Researcher: This site mixes exposed aromatic rings with positively charged arginines, so a binder has to cover greasy surfaces while accommodating charge. The target is an excisionase-family DNA binding domain protein from Sulfobacillus.

Target: MDSYPVLLTAQEAADILRVSRWRVYDLISQNVIPVIRFGRQVRIPRDKLWDLIQAPSPANPVRSRDGG

Starting nanobody, numbered sequentially along the chain: EVQLVESGGGLVQPGGSLRLSCAASGSTISSYDVAWYRQAPGKGRELVAGILSGGSIYYADSVKGRFTISRDNAKNTLYLQMNSLRPEDTAVYYCAFIDSDPRRIYLTFYWGQGTLVTVSS

The two are predicted to dock like this:
């Protein structure tokens, strides 16, 4: 089945945003990146994340990587 | 079912120390990314420190050098040692276990009830 939208793992979101997985967790808890919440489950839609990256908004992702 | 119970919060003067504990039941701590978050009044819940299931440790810049996260797998318990506390550390502190299995298309967050830390003279 070709479902739409595509959902990302935390690591895939981290790779797209070019940040650590910890930064993704922080961005989720700060409500910066758009996610779908269902009870304890959190889903990261690729298309919504991509819209965030391309917006000229000051909410653009923090691009720092962990010091590793 | 995963249950998390935090303890160790309280009122402390600036420069003081507290040790937070998070006792887990229903699952093994080593299977999760584990973290401490905090939430000050009127603000979002911010990540303070974490340990990935693979052992890699993270600290927010605001707490580096003052806070130490650790876990005791035998006791199934996560700790946060907080030294040199400042008024801006005042918040409800939450323990979180995060199941980030890459074979699933979602994350699962398990939260404790929170423990209040107040840093005030």
């Amino acid at each position: 089945m070709d479902s739409y939208p595509v959902l990302l793992t935390a690591q895939e979101a981290a790779d797209i945003l070019r940040v650590s997985r910890w930064r993704v967790y922080d961005l989720i808890s700060q409500n910066v990146i758009p996610v779908i919440r269902f009870g304890r489950q959190v889903r990261i839609p690729r298309d919504k994340l991509w819209d965030l990256i391309q917006a000229p908004s000051p909410a653009n992702p923090v691009r720092s990587r962990d010091g590793g | 079912e995963v249950q998390l119970v935090e303890s160790g919060g309280g009122l402390v003067q600036p420069g003081g120390s507290l040790r937070l504990s998070c006792a887990a039941s229903g699952s093994t701590i080593s299977s999760y990314d584990v973290a401490w978050y905090r939430q000050a009044p009127g603000k979002g819940r911010e990540l303070v420190a974490g340990i990935l299931s693979g052992g890699s440790i993270y600290y927010a810049d605001s707490v580096k050098g003052r806070f130490t996260i650790s876990r005791d797998n035998a006791k199934n318990t996560l700790y946060l040692q907080m030294n040199s506390l400042r008024p801006e550390d005042t918040a409800v502190y939450y323990c979180a276990f995060i199941d980030s299995d890459p074979r699933r298309i979602y994350l699962t967050f398990y939260w404790g009830q929170g423990t209040l830390v107040t840093v005030s003279s």

Modeller: The structures and binding effects are all computed estimates that would need experimental confirmation. Each step is compared with the reference, the best design so far.

Researcher: The first step pairs D33E with T108N. In CDR1, Asp33 salt-bridges the target's Arg21 and both hydrogen-bonds and rests against its Tyr25. In CDR3, Thr108 contacts target Arg40. Is predicted binding better or worse?

Modeller: Worse. Glu33 keeps both polar bonds and Asn108 still meets Arg40, but position 33 stops packing against Tyr25, and framework Arg45 loses a hydrogen bond to target Gln30. Glutamate may be too long here, though either edit could be responsible.

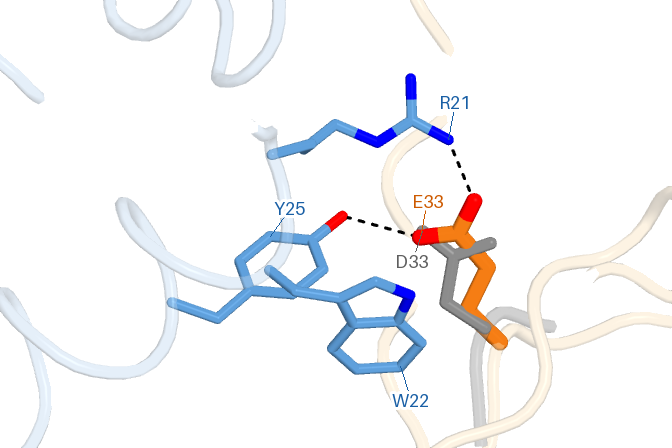
D33E beside target Arg21, Trp22 and Tyr25, with the old side chain gray, the new one orange and target residues blue. These views use one predicted model apiece and draw its polar contacts as dashes; some don't hold up in repeat predictions, and the text doesn't count them.

Researcher: In CDR3, Ile98 lies against target Tyr25 and Ser100 hydrogen-bonds to it. How would I98A with S100D change the interaction?

Modeller: They are predicted to weaken it. Ala98 still touches Tyr25, while Asp100 instead engages target Thr9, Ala10, Gln11 and Arg21. Those gains may not repay the thinner cover over Tyr25.

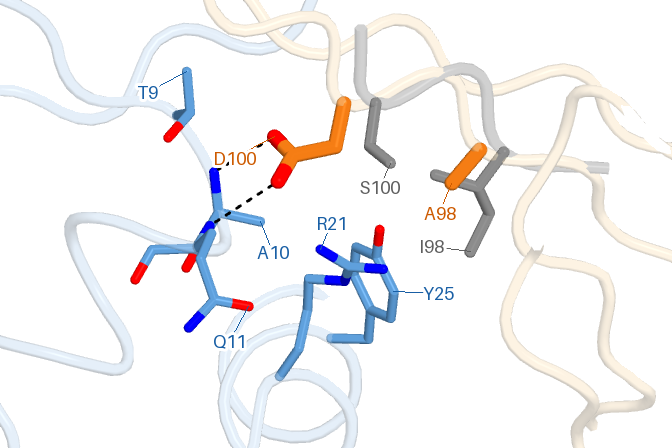
I98A and S100D with target Thr9, Ala10, Gln11, Arg21 and Tyr25.

Researcher: Does T108Y alone, at that contact with target Arg40, compromise binding?

Modeller: Yes, in the prediction. Tyr108 keeps Arg40 and adds packing and a hydrogen bond with target Gln41, so the contacts don't explain the drop.

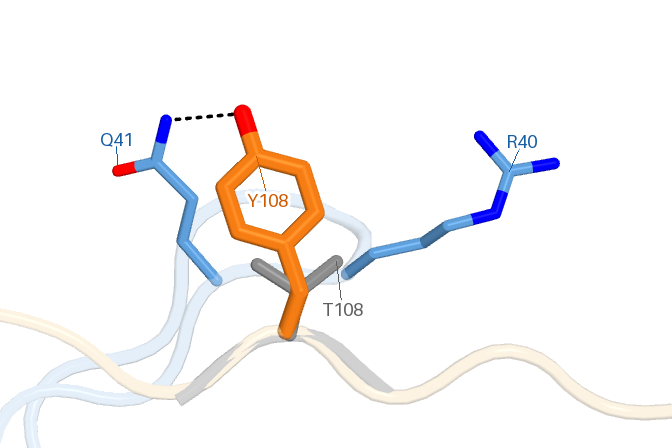
T108Y with target Arg40 and Gln41.

Researcher: Ile51 in CDR2 only grazes target Trp22. Give me a call on I51R: keep, cut or indifferent?

Modeller: Indifferent; predicted binding is about flat, so the reference stands. Arg51 is just as peripheral, which probably explains the tolerance, although binder Ala35 slips off Trp22.

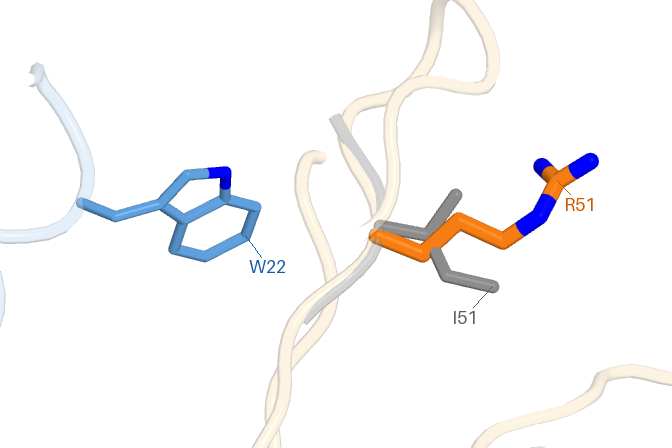
I51R near target Trp22.

Researcher: Next come I98T, against target Tyr25, and F109L. Phe109 in CDR3 contacts target Val42 and pairs backbones with Arg40. Does affinity go up or down?

Modeller: Far down, as modelled, with no reliable binding pose. Both edits shrink hydrophobic side chains, which plausibly loosens CDR3's hold.

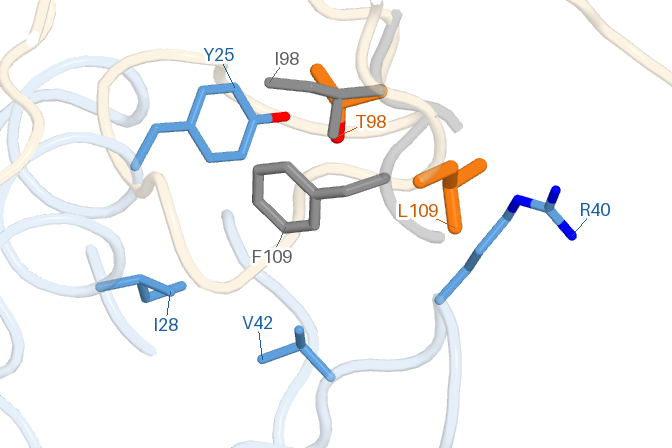
I98T and F109L laid onto the reference pose, with target Tyr25, Ile28, Arg40 and Val42.

Researcher: Would I51P with I98Y bind better or worse? The old isoleucines brush target Trp22 and lean on Tyr25, respectively.

Modeller: Much worse, by prediction, and the complex cannot be placed with confidence. Proline may distort the binder's strand, or tyrosine may crowd Tyr25.

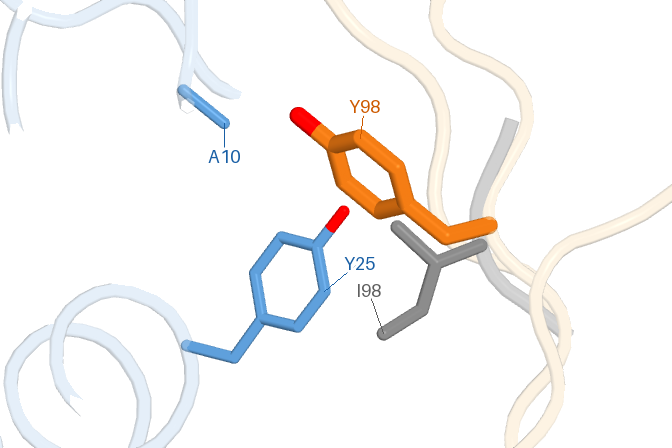
I98Y laid onto the reference pose, with target Ala10 and Tyr25.

Researcher: Leu107 in CDR3 touches target Ala10 and Tyr25 and pairs backbones with Val42. What would L107I do alongside F109S, which replaces the ring against Val42?

Modeller: The pair is expected to weaken binding. Both backbone bonds survive and Ile107 also reaches target Ile44, but Ser109 loses the Val42 packing. That suggests backbone pairing needs hydrophobic support, though neither edit is isolated.

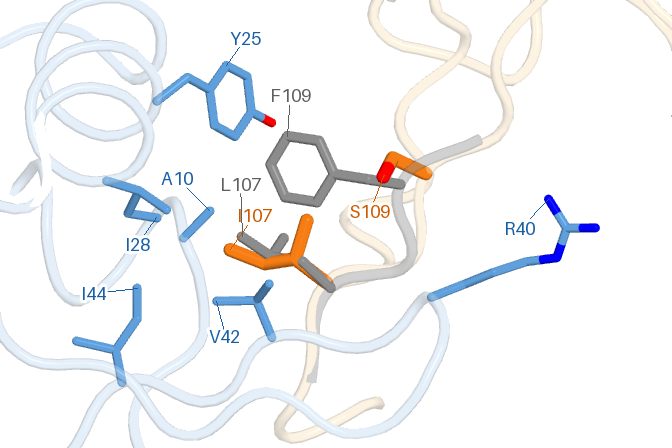
L107I and F109S with target Ala10, Tyr25, Ile28, Arg40, Val42 and Ile44.

Researcher: Does L107G, at that same contact with target Ala10 and Tyr25, compromise binding?

Modeller: Yes, severely in the model, which finds no convincing pose. Glycine removes the side chain and frees the backbone, probably undermining both the packing and the pairing with Val42.

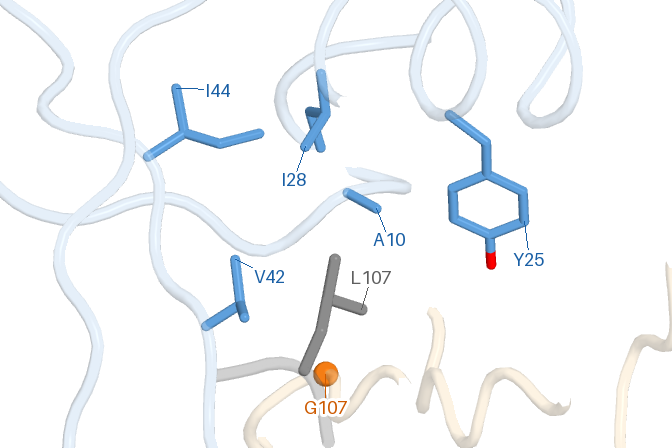
L107G with target Ala10, Tyr25, Ile28, Val42 and Ile44.

Researcher: Leu52 in CDR2 rests on target Trp22, and Phe109 on Val42. Keep or cut L52K with F109H?

Modeller: Cut; predicted binding falls sharply and the pose is unresolved. Both edits make greasy contacts more polar, and lysine might also repel target Arg21.

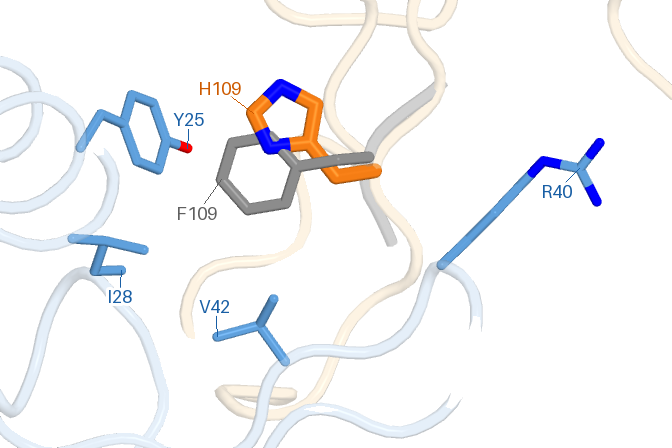
F109H laid onto the reference pose, with target Tyr25, Ile28, Arg40 and Val42.

Researcher: Does L52M alone, against target Trp22, push affinity up or down?

Modeller: Up, as computed, making this the new reference. Met52 keeps Trp22 and also reaches target Arg21, although binder Arg45 loses its Gln30 bond. A long, flexible, uncharged chain seems able to cover both the ring and the arginine's stem.

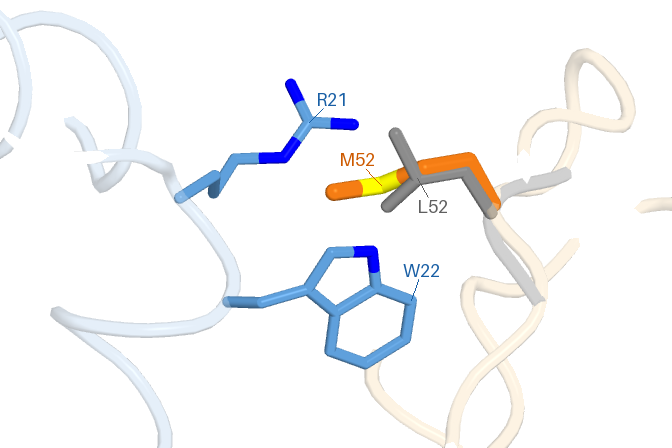
L52M with target Arg21 and Trp22.

Researcher: Ala35 in CDR1 contacts target Trp22, and Tyr106 in CDR3 lies across Gln41 and Arg43. Is A35F with Y106N better or worse?

Modeller: Predicted binding is far worse. Yet Phe35 touches Trp22 and Tyr25, and Asn106 hydrogen-bonds to Gln41 and Arg43. Crowding at 35 or the missing ring at 106 could outweigh those contacts.

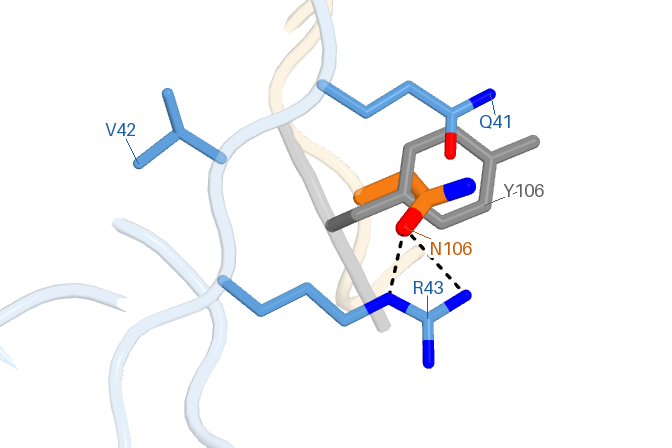
Y106N with target Gln41, Val42 and Arg43.

Researcher: Ser56 in CDR2 has no consistent target contact, while Ser100 hydrogen-bonds to target Tyr25. How would S56N with S100D change the interaction?

Modeller: They should strengthen it, according to the prediction, and both join the reference. Asn56 hydrogen-bonds to target Trp22, though binder Ala35 loses its packing there. Asp100 salt-bridges Arg21 while bonding to and resting against Tyr25. Either edit may help, and the contrast with step two hints that Asp100 benefits from an intact Ile98.

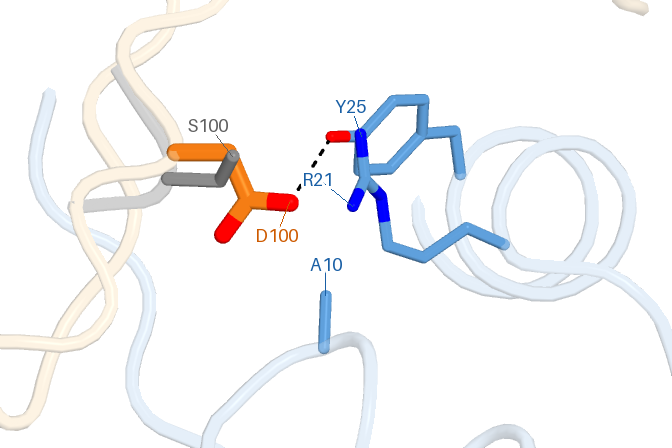
S100D with target Ala10, Arg21 and Tyr25.

Researcher: Met52 spans target Arg21 and Trp22, and Ile98 meets Tyr25. Does M52V with I98T compromise binding?

Modeller: Yes, the computed loss is large. Val52 reaches only Trp22. Thr98 still touches Tyr25, but Asp100 abandons Arg21 and Tyr25 for target Ala10. It also sat by Ala10 with I98A, so Ile98 may help position it.

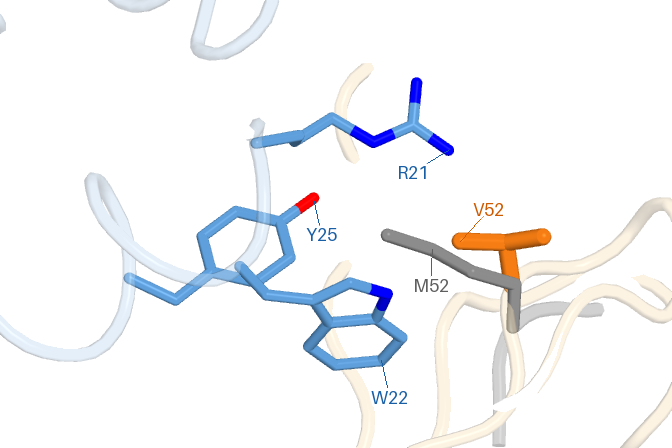
M52V with target Arg21, Trp22 and Tyr25.

Researcher: Ala35 now only skims target Trp22. What is your call on A35R?

Modeller: Cut; modelled binding is much poorer, with no trustworthy pose. Together with the phenylalanine variant, this suggests little room for bulk here.

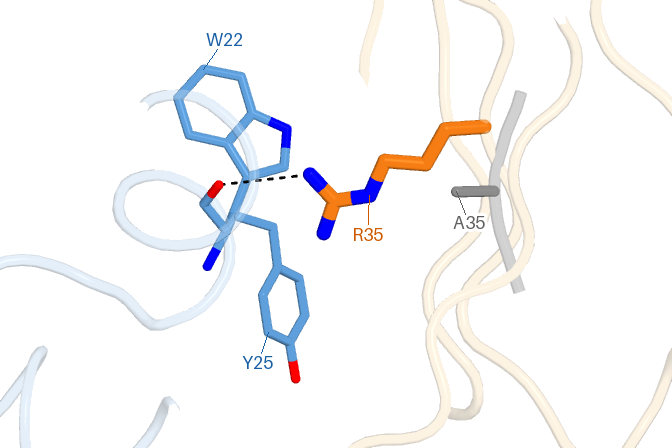
A35R with target Trp22 and Tyr25.

Researcher: Does Y106D, replacing the ring across target Gln41 and Arg43, move affinity up or down?

Modeller: Down, in the prediction. Asp106 makes only glancing contact with Gln41, Val42 and Arg43, and forms no salt bridge. Broad packing apparently matters more here than complementary charge.

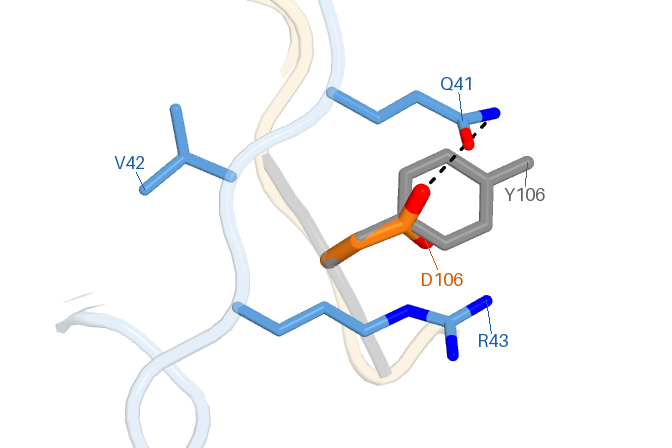
Y106D with target Gln41, Val42 and Arg43.

Researcher: Ser53 in CDR2 has no lasting target contact, and Ile105 in CDR3 touches target Leu7. Is S53T with I105D better or worse?

Modeller: Better; predicted binding improves, and both enter the reference. Asp105 keeps Leu7 and salt-bridges target Arg43, with Tyr106 still in place. Thr53 gains no steady contact, so the bridge is the likelier cause, though it is not isolated.

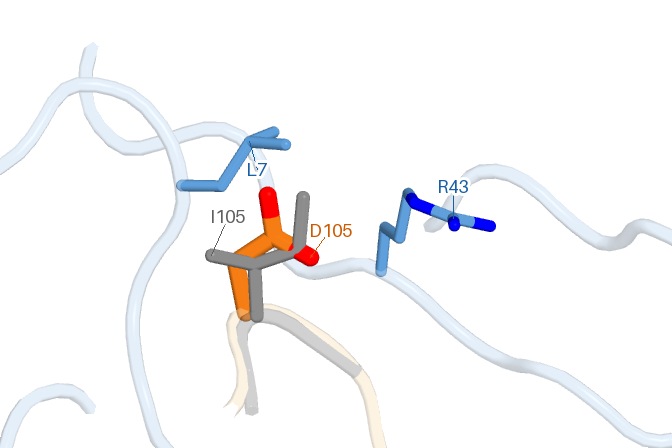
I105D with target Leu7 and Arg43.

Researcher: Which design is best overall?

Modeller: That one, carrying L52M, S53T, S56N, S100D and I105D. It is predicted to bind far better than the start, with a confidently modelled interface.

Final sequence: EVQLVESGGGLVQPGGSLRLSCAASGSTISSYDVAWYRQAPGKGRELVAGIMTGGNIYYADSVKGRFTISRDNAKNTLYLQMNSLRPEDTAVYYCAFIDDDPRRDYLTFYWGQGTLVTVSS

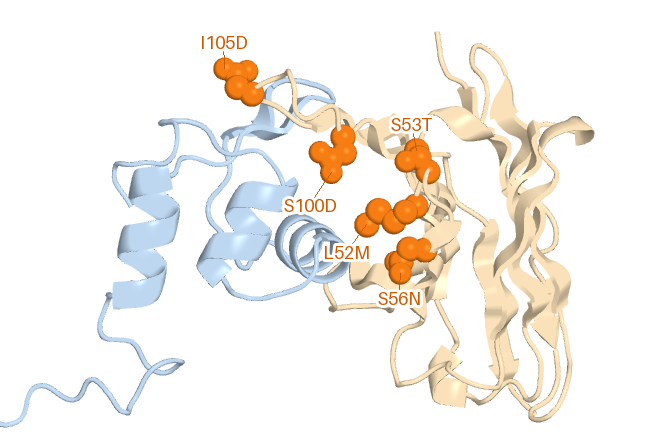
The final complex, with the target pale blue, the binder pale orange and side chains that differ from the start as orange spheres.

Researcher: So what does this target want from a binder?

Modeller: The predictions favor a hydrophobic CDR3 that pairs backbones with the target's strand: Leu107 bonds to Val42, Phe109 bonds to Arg40 and covers Ile28 and Val42, and Ile98 supports the contact with Tyr25. Target Trp22 is enclosed by binder Leu47, Tyr58 and a long, uncharged Met52, with Asn56 adding a hydrogen bond.

They also favor well-placed acids: Asp33 and Asp100 for target Arg21, and Asp105 for Arg43, while 106 stays aromatic and 108 stays threonine. They argue against bulk at 35, against shrinking or adding polarity at 98, 107 and 109, and against trading a packed ring for a charge merely because an arginine is nearby.